The target is a universal stress protein from Anaerovibrio, or possibly one domain of it. The binding site spans the exposed edge of a β-sheet, a neighbouring helix and nearby loops.

The target's sequence is: MCKILVPVDGSEESEKAIEQAVRLAKLEPGKLIFMYVVNIQQAAISVHLCQEIIDSLTEEGNRILGEIKESLPEGLECETVLDVGIPYEKIVDYAKDNATDLIVMGSRGLSLVEGILMGSVSRNVLEQAPCSVLIAK

The starting binder, a 68-residue miniprotein, is: MKKKLVFIVSYSEKAPSAGASLGDSREEYLLRIAKFLEKELREEGYKVEIVPEKTEKGRPYYRIIAER

Folding the sequences together gives this model.
């Protein structure tokens, strides 16, 4: 069974990634795993990190994951995962721990990598993932 | 208005050694992904190009460009 990990954040770029993952789910019998990471890297920039902020972001993440699950074509096997931490680190760790076959994610940013403008999350995932990565723009 | 989609499909620069059988399997997997997306997008009316490319260190990857 092919496991496709799809990191999402509610952005237009992540919606493009979802579209490609849905297409790729037809390639082989497989499972889509939609993953939302509550990003705490802003805590390293901000003076304060509080549980109320994490709880609010967790609720938003669960809402986004629920909307994706409701919007999928019928018959697709999927699950959702929410984690808290540094996004690229949690994505890579999940892929390692769960024998992920492909990561499909969006990218937005100002750094040109392999002919595509990428943000820090997608660049780090591409550099460190234990599997193949599709970056959608 | 035209719609343009650009993807890359690649594997990590820090993935386990390419000398293992997994390295060969991963490149074949990349091409299979690219070809499948090409087929699906053409059925949706896109003109699709698969461009084989290499990183500076010679690692192969594919860029997929689709327009309609």
């Amino acid at each position: 069974m092919c496991k496709i990990l799809v990191p999402v954040d509610g952005s237009e770029e992540s919606e493009k990634a979802i579209e490609q993952a849905v297409r790729l789910a037809k390639l082989e019998p497989g499972k889509l795993i939609f993953m939302y990471v509550v990003n705490i890297q802003q805590a390293a920039i901000s003076v304060h990190l509080c549980q109320e902020i994490i709880d609010s972001l967790t609720e938003e993440g669960n809402r986004i994951l629920g909307e994706i699950k409701e919007s999928l074509p019928e018959g697709l096997e999927c699950e959702t995962v929410l984690d808290v931490g540094i996004p690229y680190e949690k994505i890579v760790d999940y892929a390692k721990d769960n024998a992920t076959d492909l990561i499909v994610m969006g990218s937005r940013g100002l750094s040109l990598v392999e002919g595509i403008l990428m943000g820090s999350v997608s660049r780090n995932v591409l550099e460190q993932a234990p599997c193949s990565v599709l970056i959608a723009k | 208005m035209k719609k343009k989609l650009v993807f890359i499909v690649s594997y990590s620069e820090k993935a386990p050694s390419a000398g293992a059988s997994l390295g060969d399997s991963r490149e074949e997997y990349l091409l299979r992904i690219a070809k499948f997306l090409e087929k699906e997008l053409r059925e949706e009316g896109y003109k699709v190009e698969i461009v084989p490319e290499k990183t500076e260190k010679g690692r192969p990857y594919y860029r997929i460009i689709a327009e309609r």

The binder's first strand pairs with the target's Val133, Ile135 and Lys137, while its helix lies against the target's Arg23, Leu24, Lys26 and Leu27. All structures and binding effects here are computed, not measured. Each mutant is compared with the parent sequence, meaning the best design so far.

Would changing alanine 15 to glutamate, in a binder loop that grazes the target's Ala129, strengthen the grip? No, predicted binding is far weaker, and no reliable pose emerges. A long, charged side chain may be hard to accommodate so near the target's loop.

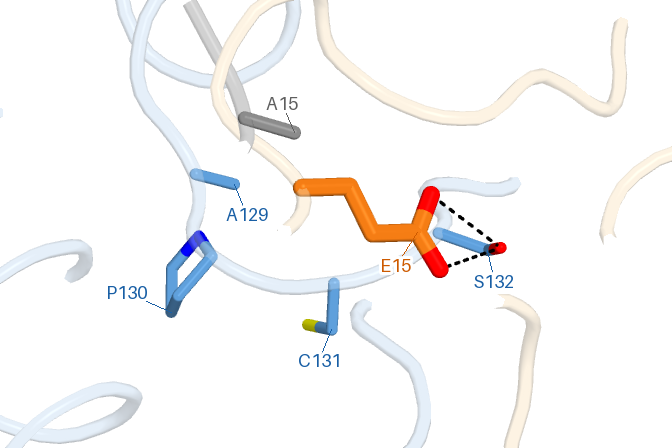
Alanine 15 to glutamate beside the target's Ala129, Pro130, Cys131 and Ser132, with the old side chain gray, the new one orange and the target blue. Here and below, any dashes link polar atoms that lie close in one sampled model; the text follows the consensus of the predictions, so the two can differ.

Ser10, in the binder's first strand, forms a backbone hydrogen bond with the target's Val133. After changing serine 10 to aspartate, how well does the binder bind? Probably far less well, as the model cannot place it with confidence. Aspartate favors strands poorly, and its charge could be costly at the paired edge.

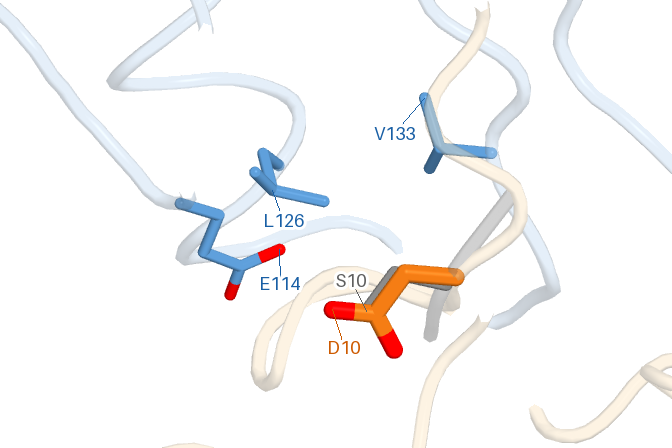
Serine 10 to aspartate, overlaid on the parent's pose, with the target's Glu114, Leu126 and Val133.

The binder's loop residue Ser12 hydrogen-bonds to the backbone of the target's Glu127 and Ala129 and rests against Gln128 and Ala129. Does binding survive changing serine 12 to aspartate intact? No, it is predicted to weaken. Asp12 makes no lasting contact and the binder shifts, with its Leu5 replacing Val6 as the partner of the target's Lys137. Aspartate lacks serine's hydrogen-bond donor, which likely anchors this loop.

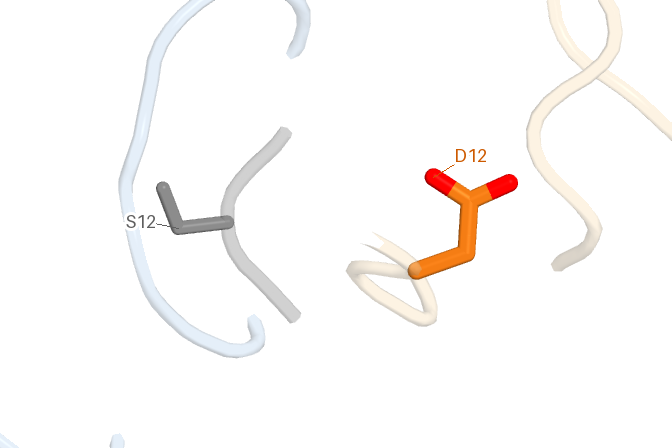
Serine 12 to aspartate, with the parent overlaid on the mutant's pose and no target residue near enough to draw.

Leu37, in the binder's helix, sits against the target's Arg23 and Leu24. If leucine 37 were changed to isoleucine, would you expect a stronger or weaker binder? Much weaker, by prediction, with no dependable pose. Both residues are hydrophobic and equal in size, so the spot seems to depend on leucine's shape.

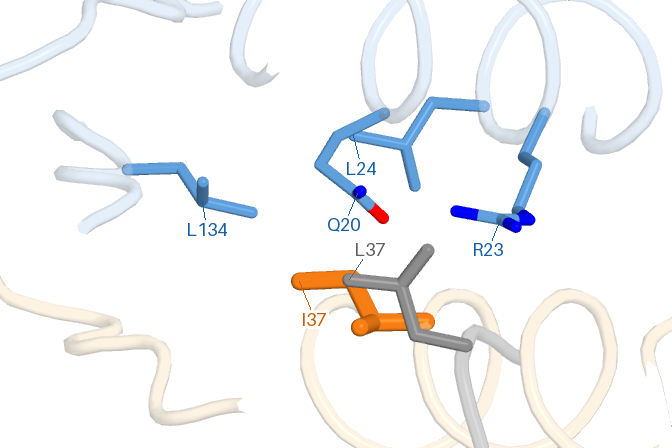
Leucine 37 to isoleucine, overlaid on the parent's pose, with the target's Gln20, Arg23, Leu24 and Leu134.

Further along the binder's helix, Glu44 forms a salt bridge with the target's Arg23. Would changing glutamate 44 to glutamine tighten the hold? No, the computed hold is far weaker and the pose uncertain. Glutamine keeps the shape but drops the charge, suggesting that the ion pair matters.

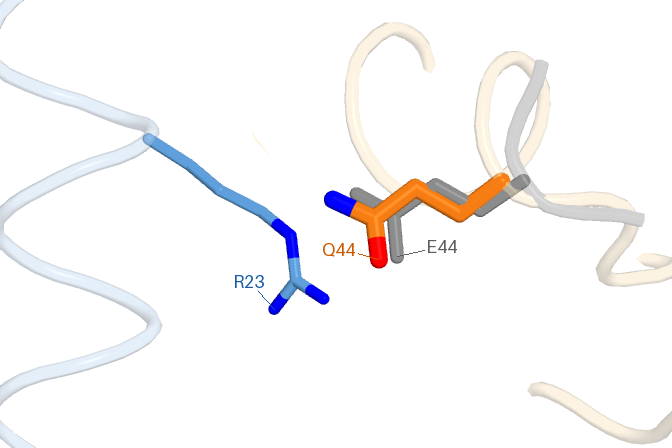
Glutamate 44 to glutamine, overlaid on the parent's pose, with the target's Arg23.

One turn earlier, the binder's Glu40 pairs with the target's Lys26. How well does it bind after changing glutamate 40 to arginine? Probably much less well, and no convincing complex forms. The reversed charge faces the target's Lys26 and Arg23, presumably turning attraction into repulsion.

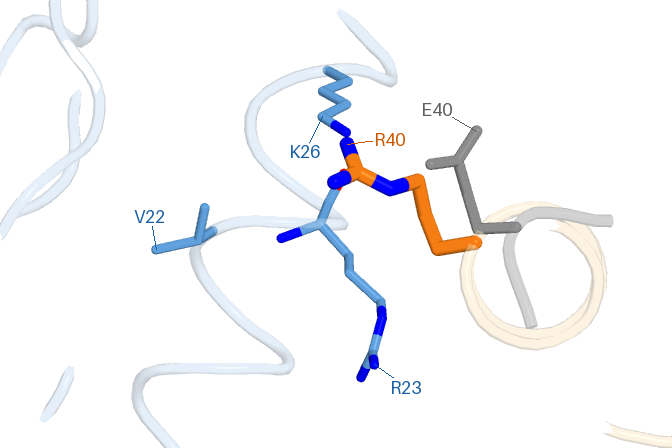
Glutamate 40 to arginine, overlaid on the parent's pose, with the target's Val22, Arg23 and Lys26.

Does binding withstand changing the binder's leucine 37 to serine, where it meets the target's Arg23 and Leu24? No, predicted binding falls sharply, leaving the pose unresolved. Small, polar serine probably leaves empty the space that leucine fills.

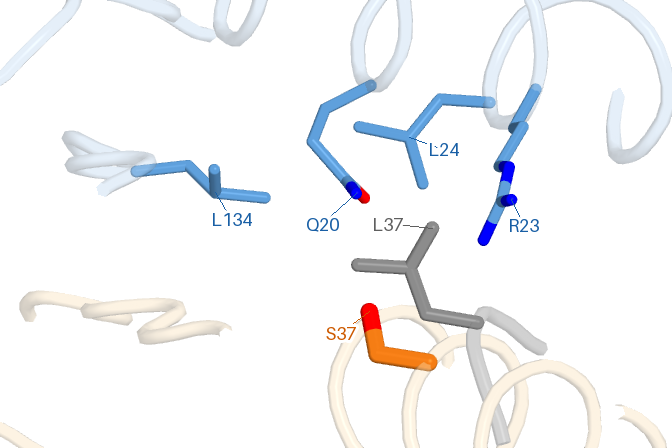
Leucine 37 to serine, with the target's Gln20, Arg23, Leu24 and Leu134.

Arg26, early in the binder's helix, has no persistent contact with the target. Would changing arginine 26 to methionine give a stronger or weaker binder? A far weaker one in the model, which settles on no reliable pose. The contacts do not explain this, though the arginine might support the binder's own fold.

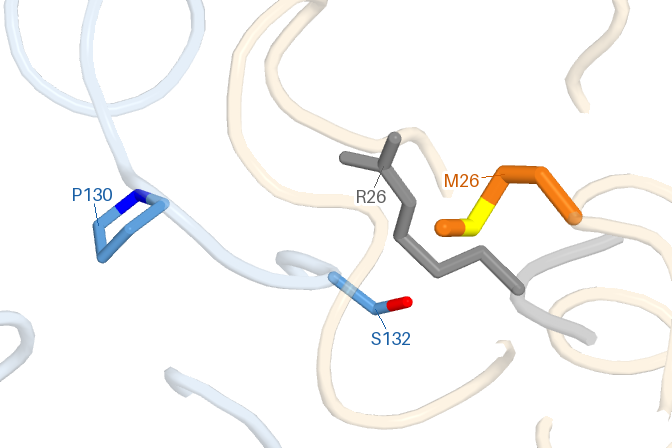
Arginine 26 to methionine, overlaid on the parent's pose, with the target's Pro130 and Ser132.

Val6, in the binder's first strand, shares a backbone hydrogen bond with the target's Lys137. Would changing valine 6 to threonine strengthen the grip? No, predicted binding stays roughly where it was, and the parent sequence is kept. The bond persists, and the binder's Pro16 now meets the target's Pro130. Threonine resembles valine in shape and likely offers the lysine little extra.

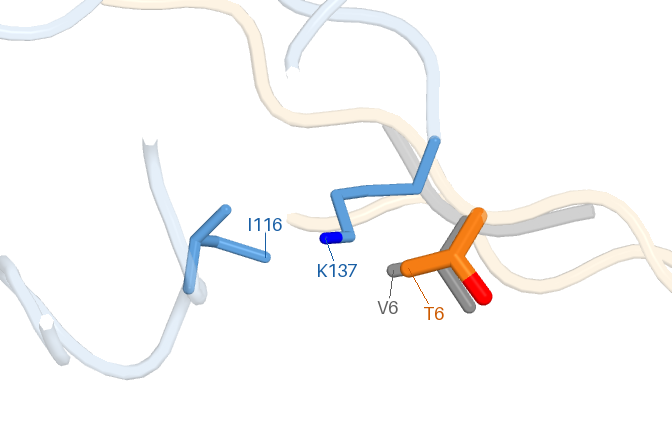
Valine 6 to threonine, with the target's Ile116 and Lys137.

After changing leucine 37 to glutamate, at the binder helix's contact with the target's Arg23 and Leu24, how well does it bind? Probably far less well, with no trustworthy pose. Glutamate could in principle pair with the arginine, but this spot appears to need leucine's nonpolar packing.

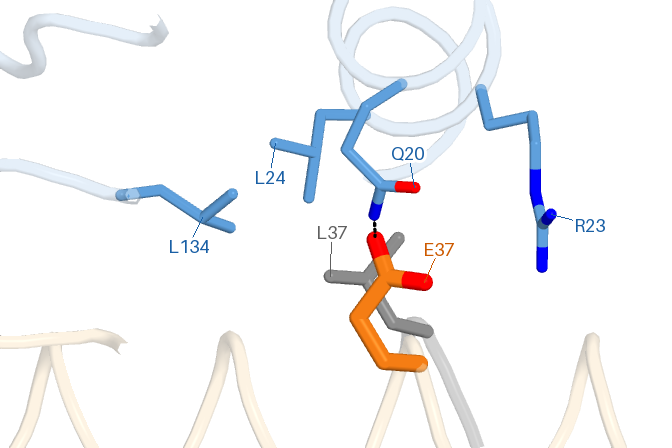
Leucine 37 to glutamate, with the target's Gln20, Arg23, Leu24 and Leu134.

Phe36, in the binder's helix, lies across the target's Leu24, Lys26 and Leu27. Does binding come through changing phenylalanine 36 to tyrosine intact? No, it is predicted to weaken greatly, and the model finds no secure placement. The added hydroxyl may lack room or a partner at the ring's tip.

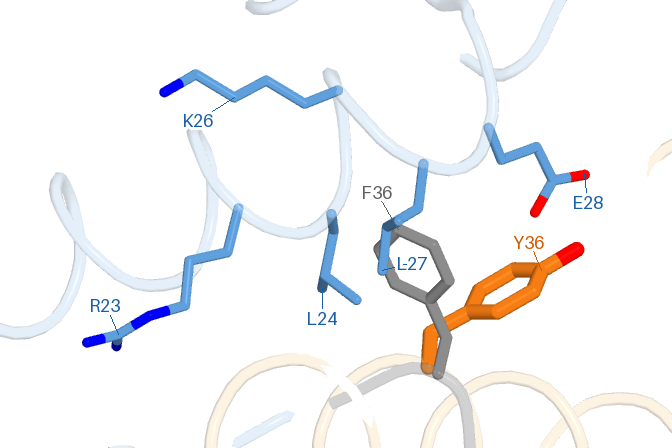
Phenylalanine 36 to tyrosine, with the target's Arg23, Leu24, Lys26, Leu27 and Glu28.

The binder's helix residue Leu30 only brushes the target's Ser132. If leucine 30 became isoleucine, would you call the result stronger or weaker? Stronger, by prediction, and this mutant becomes the parent sequence. Ile30 touches just as lightly, and the binder's Ser12 stops packing against the target's Ala129. Neither observation accounts for the gain.

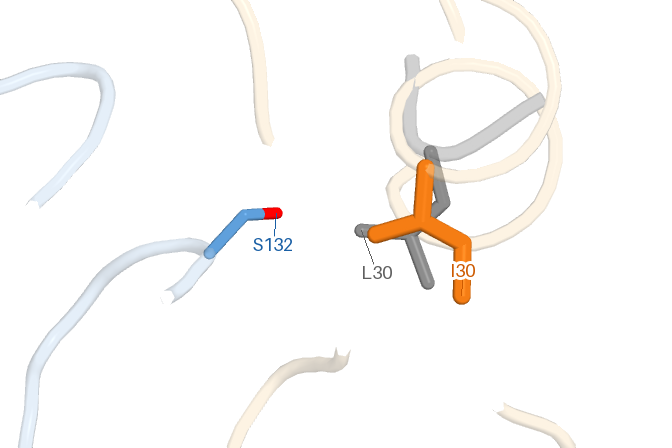
Leucine 30 to isoleucine, with the target's Ser132.

Would changing valine 6 to glutamate, where the binder's strand bonds to the backbone of the target's Lys137, improve the grip? Yes, predicted binding strengthens, and the change joins Ile30 in the parent sequence. Glu6 keeps the bond and also packs against the lysine, while the binder's Val9 and Tyr11 pick up contacts with the target's Leu134 and Ser132. Greater reach and opposite charge may provide what threonine cannot, although no salt bridge appears.

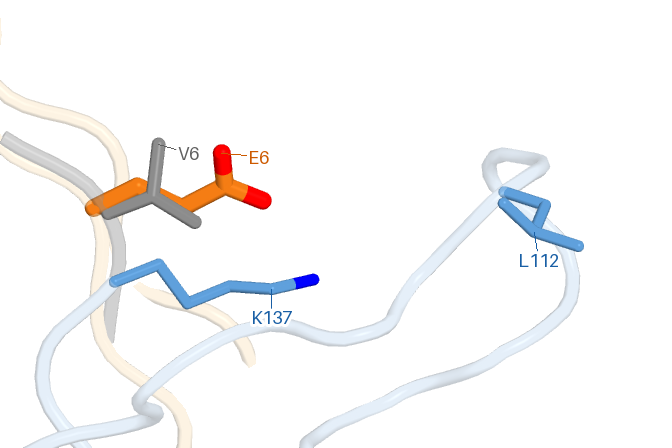
Valine 6 to glutamate, with the target's Leu112 and Lys137.

The binder's Phe36 still covers the target's Leu24, Lys26 and Leu27. After changing phenylalanine 36 to tryptophan, how well does it bind? Probably less well than before. Trp36 keeps all three contacts and adds a hydrogen bond to the backbone of the target's Arg23. The contacts alone do not explain the loss, but the larger ring may fit less comfortably.

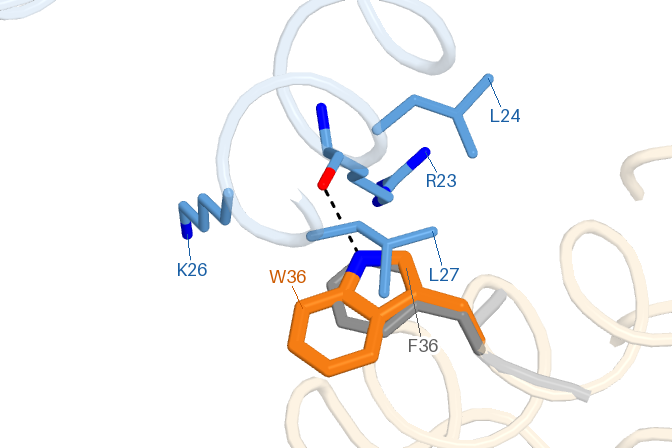
Phenylalanine 36 to tryptophan, with the target's Arg23, Leu24, Lys26 and Leu27.

Does binding survive changing the binder's phenylalanine 36 to valine, against those same three target residues? No, it weakens in the model. Val36 touches the target's Leu24, Leu27 and Glu28 but misses Lys26, which also loses its salt bridge to the binder's Glu40. Phenylalanine's ring may help hold that lysine in position.

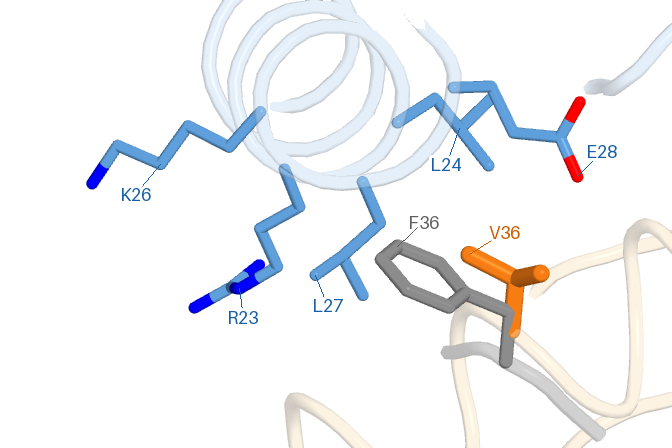
Phenylalanine 36 to valine, with the target's Arg23, Leu24, Lys26, Leu27 and Glu28.

Phe7, in the binder's first strand, contacts the target's Gln20, Leu134 and Ala136. If phenylalanine 7 were changed to leucine, would the binder be stronger or weaker? It is predicted to be stronger, and Leu7 enters the parent sequence. Leu7 retains Gln20 and Ala136, while the target's Leu134 trades the binder's residues 7 and 9 for Leu37. The binder's Tyr61 also reaches the target's Ile116. A smaller hydrophobic side chain may let the surrounding parts settle closer.

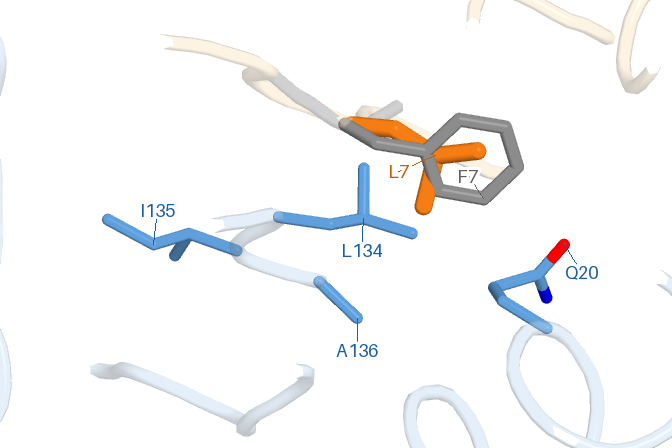
Phenylalanine 7 to leucine, with the target's Gln20, Leu134, Ile135 and Ala136.

Would changing serine 17 to lysine, at a binder loop position with no regular target contact, strengthen the hold? No, computed binding is about the same, and the change is not kept. Lys17 finds no partner either, so it probably faces solvent. Elsewhere, the binder's Arg59 loses a salt bridge to the target's Glu114 without evident cost.

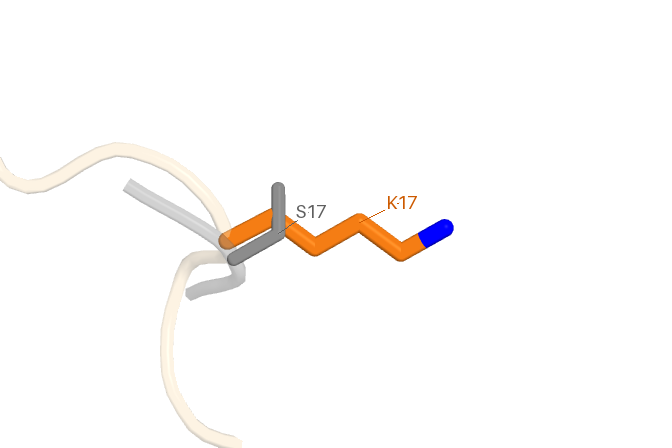
Serine 17 to lysine, with no target residue near enough to draw.

After changing phenylalanine 36 to proline, where the binder's helix meets the target's Leu24, Lys26 and Leu27, how well does it bind? Probably far less well, with no credible pose. Proline removes the ring and cannot donate a backbone hydrogen bond, so it likely distorts the helix too.

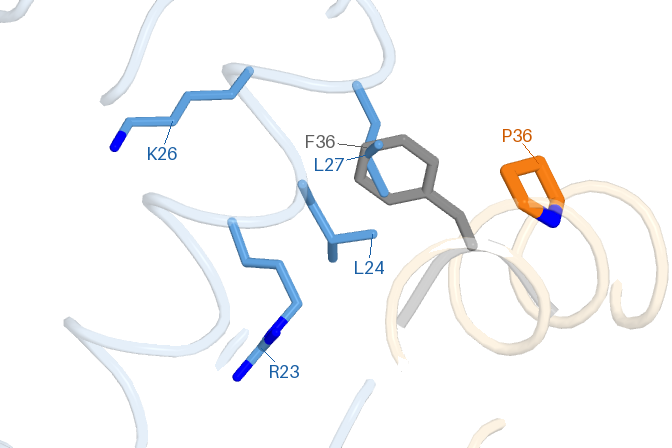
Phenylalanine 36 to proline, with the target's Arg23, Leu24, Lys26 and Leu27.

Does binding survive changing serine 10 to glycine, where the binder's strand pairs with the target's Val133? Yes, it is predicted to stay about level, so the parent sequence stands. Gly10 preserves the backbone bond, though the binder's Tyr11 slips off the target's Ser132. Serine's hydroxyl seems dispensable, which points to aspartate's charge or bulk as the earlier problem.

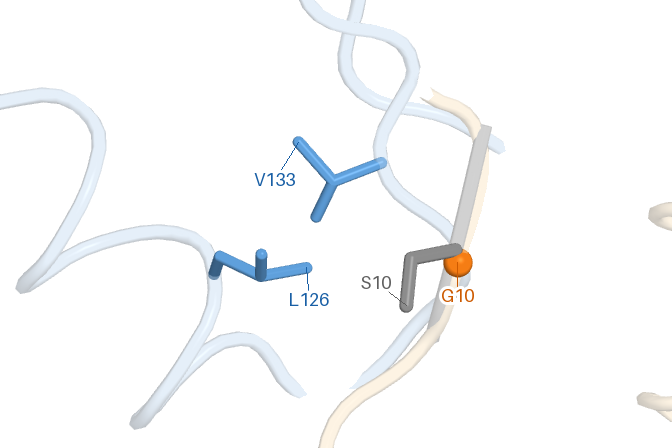
Serine 10 to glycine, with the target's Leu126 and Val133.

The best design carries three changes, leucine 30 to isoleucine, valine 6 to glutamate and phenylalanine 7 to leucine. It is predicted to bind far better than the starting binder, with a confidently modelled interface.

Its sequence is: MKKKLELIVSYSEKAPSAGASLGDSREEYILRIAKFLEKELREEGYKVEIVPEKTEKGRPYYRIIAER

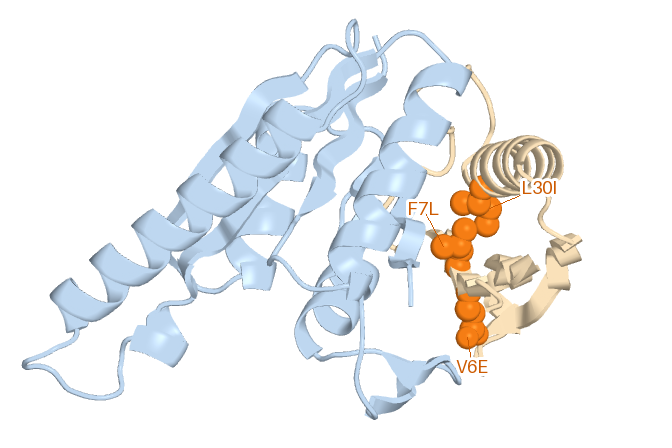
The final complex, with the target pale blue, the binder pale orange and the side chains that differ from the start as orange spheres.

Against this target, the predictions favor a binder strand that extends the sheet through backbone bonds from positions 6, 8 and 10 to the target's Lys137, Ile135 and Val133. Glutamate suits position 6, leucine suits 7, and position 10 prefers something small and uncharged. In the following loop, they favor serine at 12 and alanine at 15 over acidic replacements.

On the binder's helix, they favor phenylalanine at 36 and leucine at 37 around the target's Leu24, with glutamates at 40 and 44 facing its Lys26 and Arg23. Arginine at 26 and isoleucine at 30 are also preferred, for reasons the contacts leave open. The changes to avoid are those that neutralize or reverse the helix's ion pairs or reshape its hydrophobic pair, where even close chemical relatives lower predicted binding.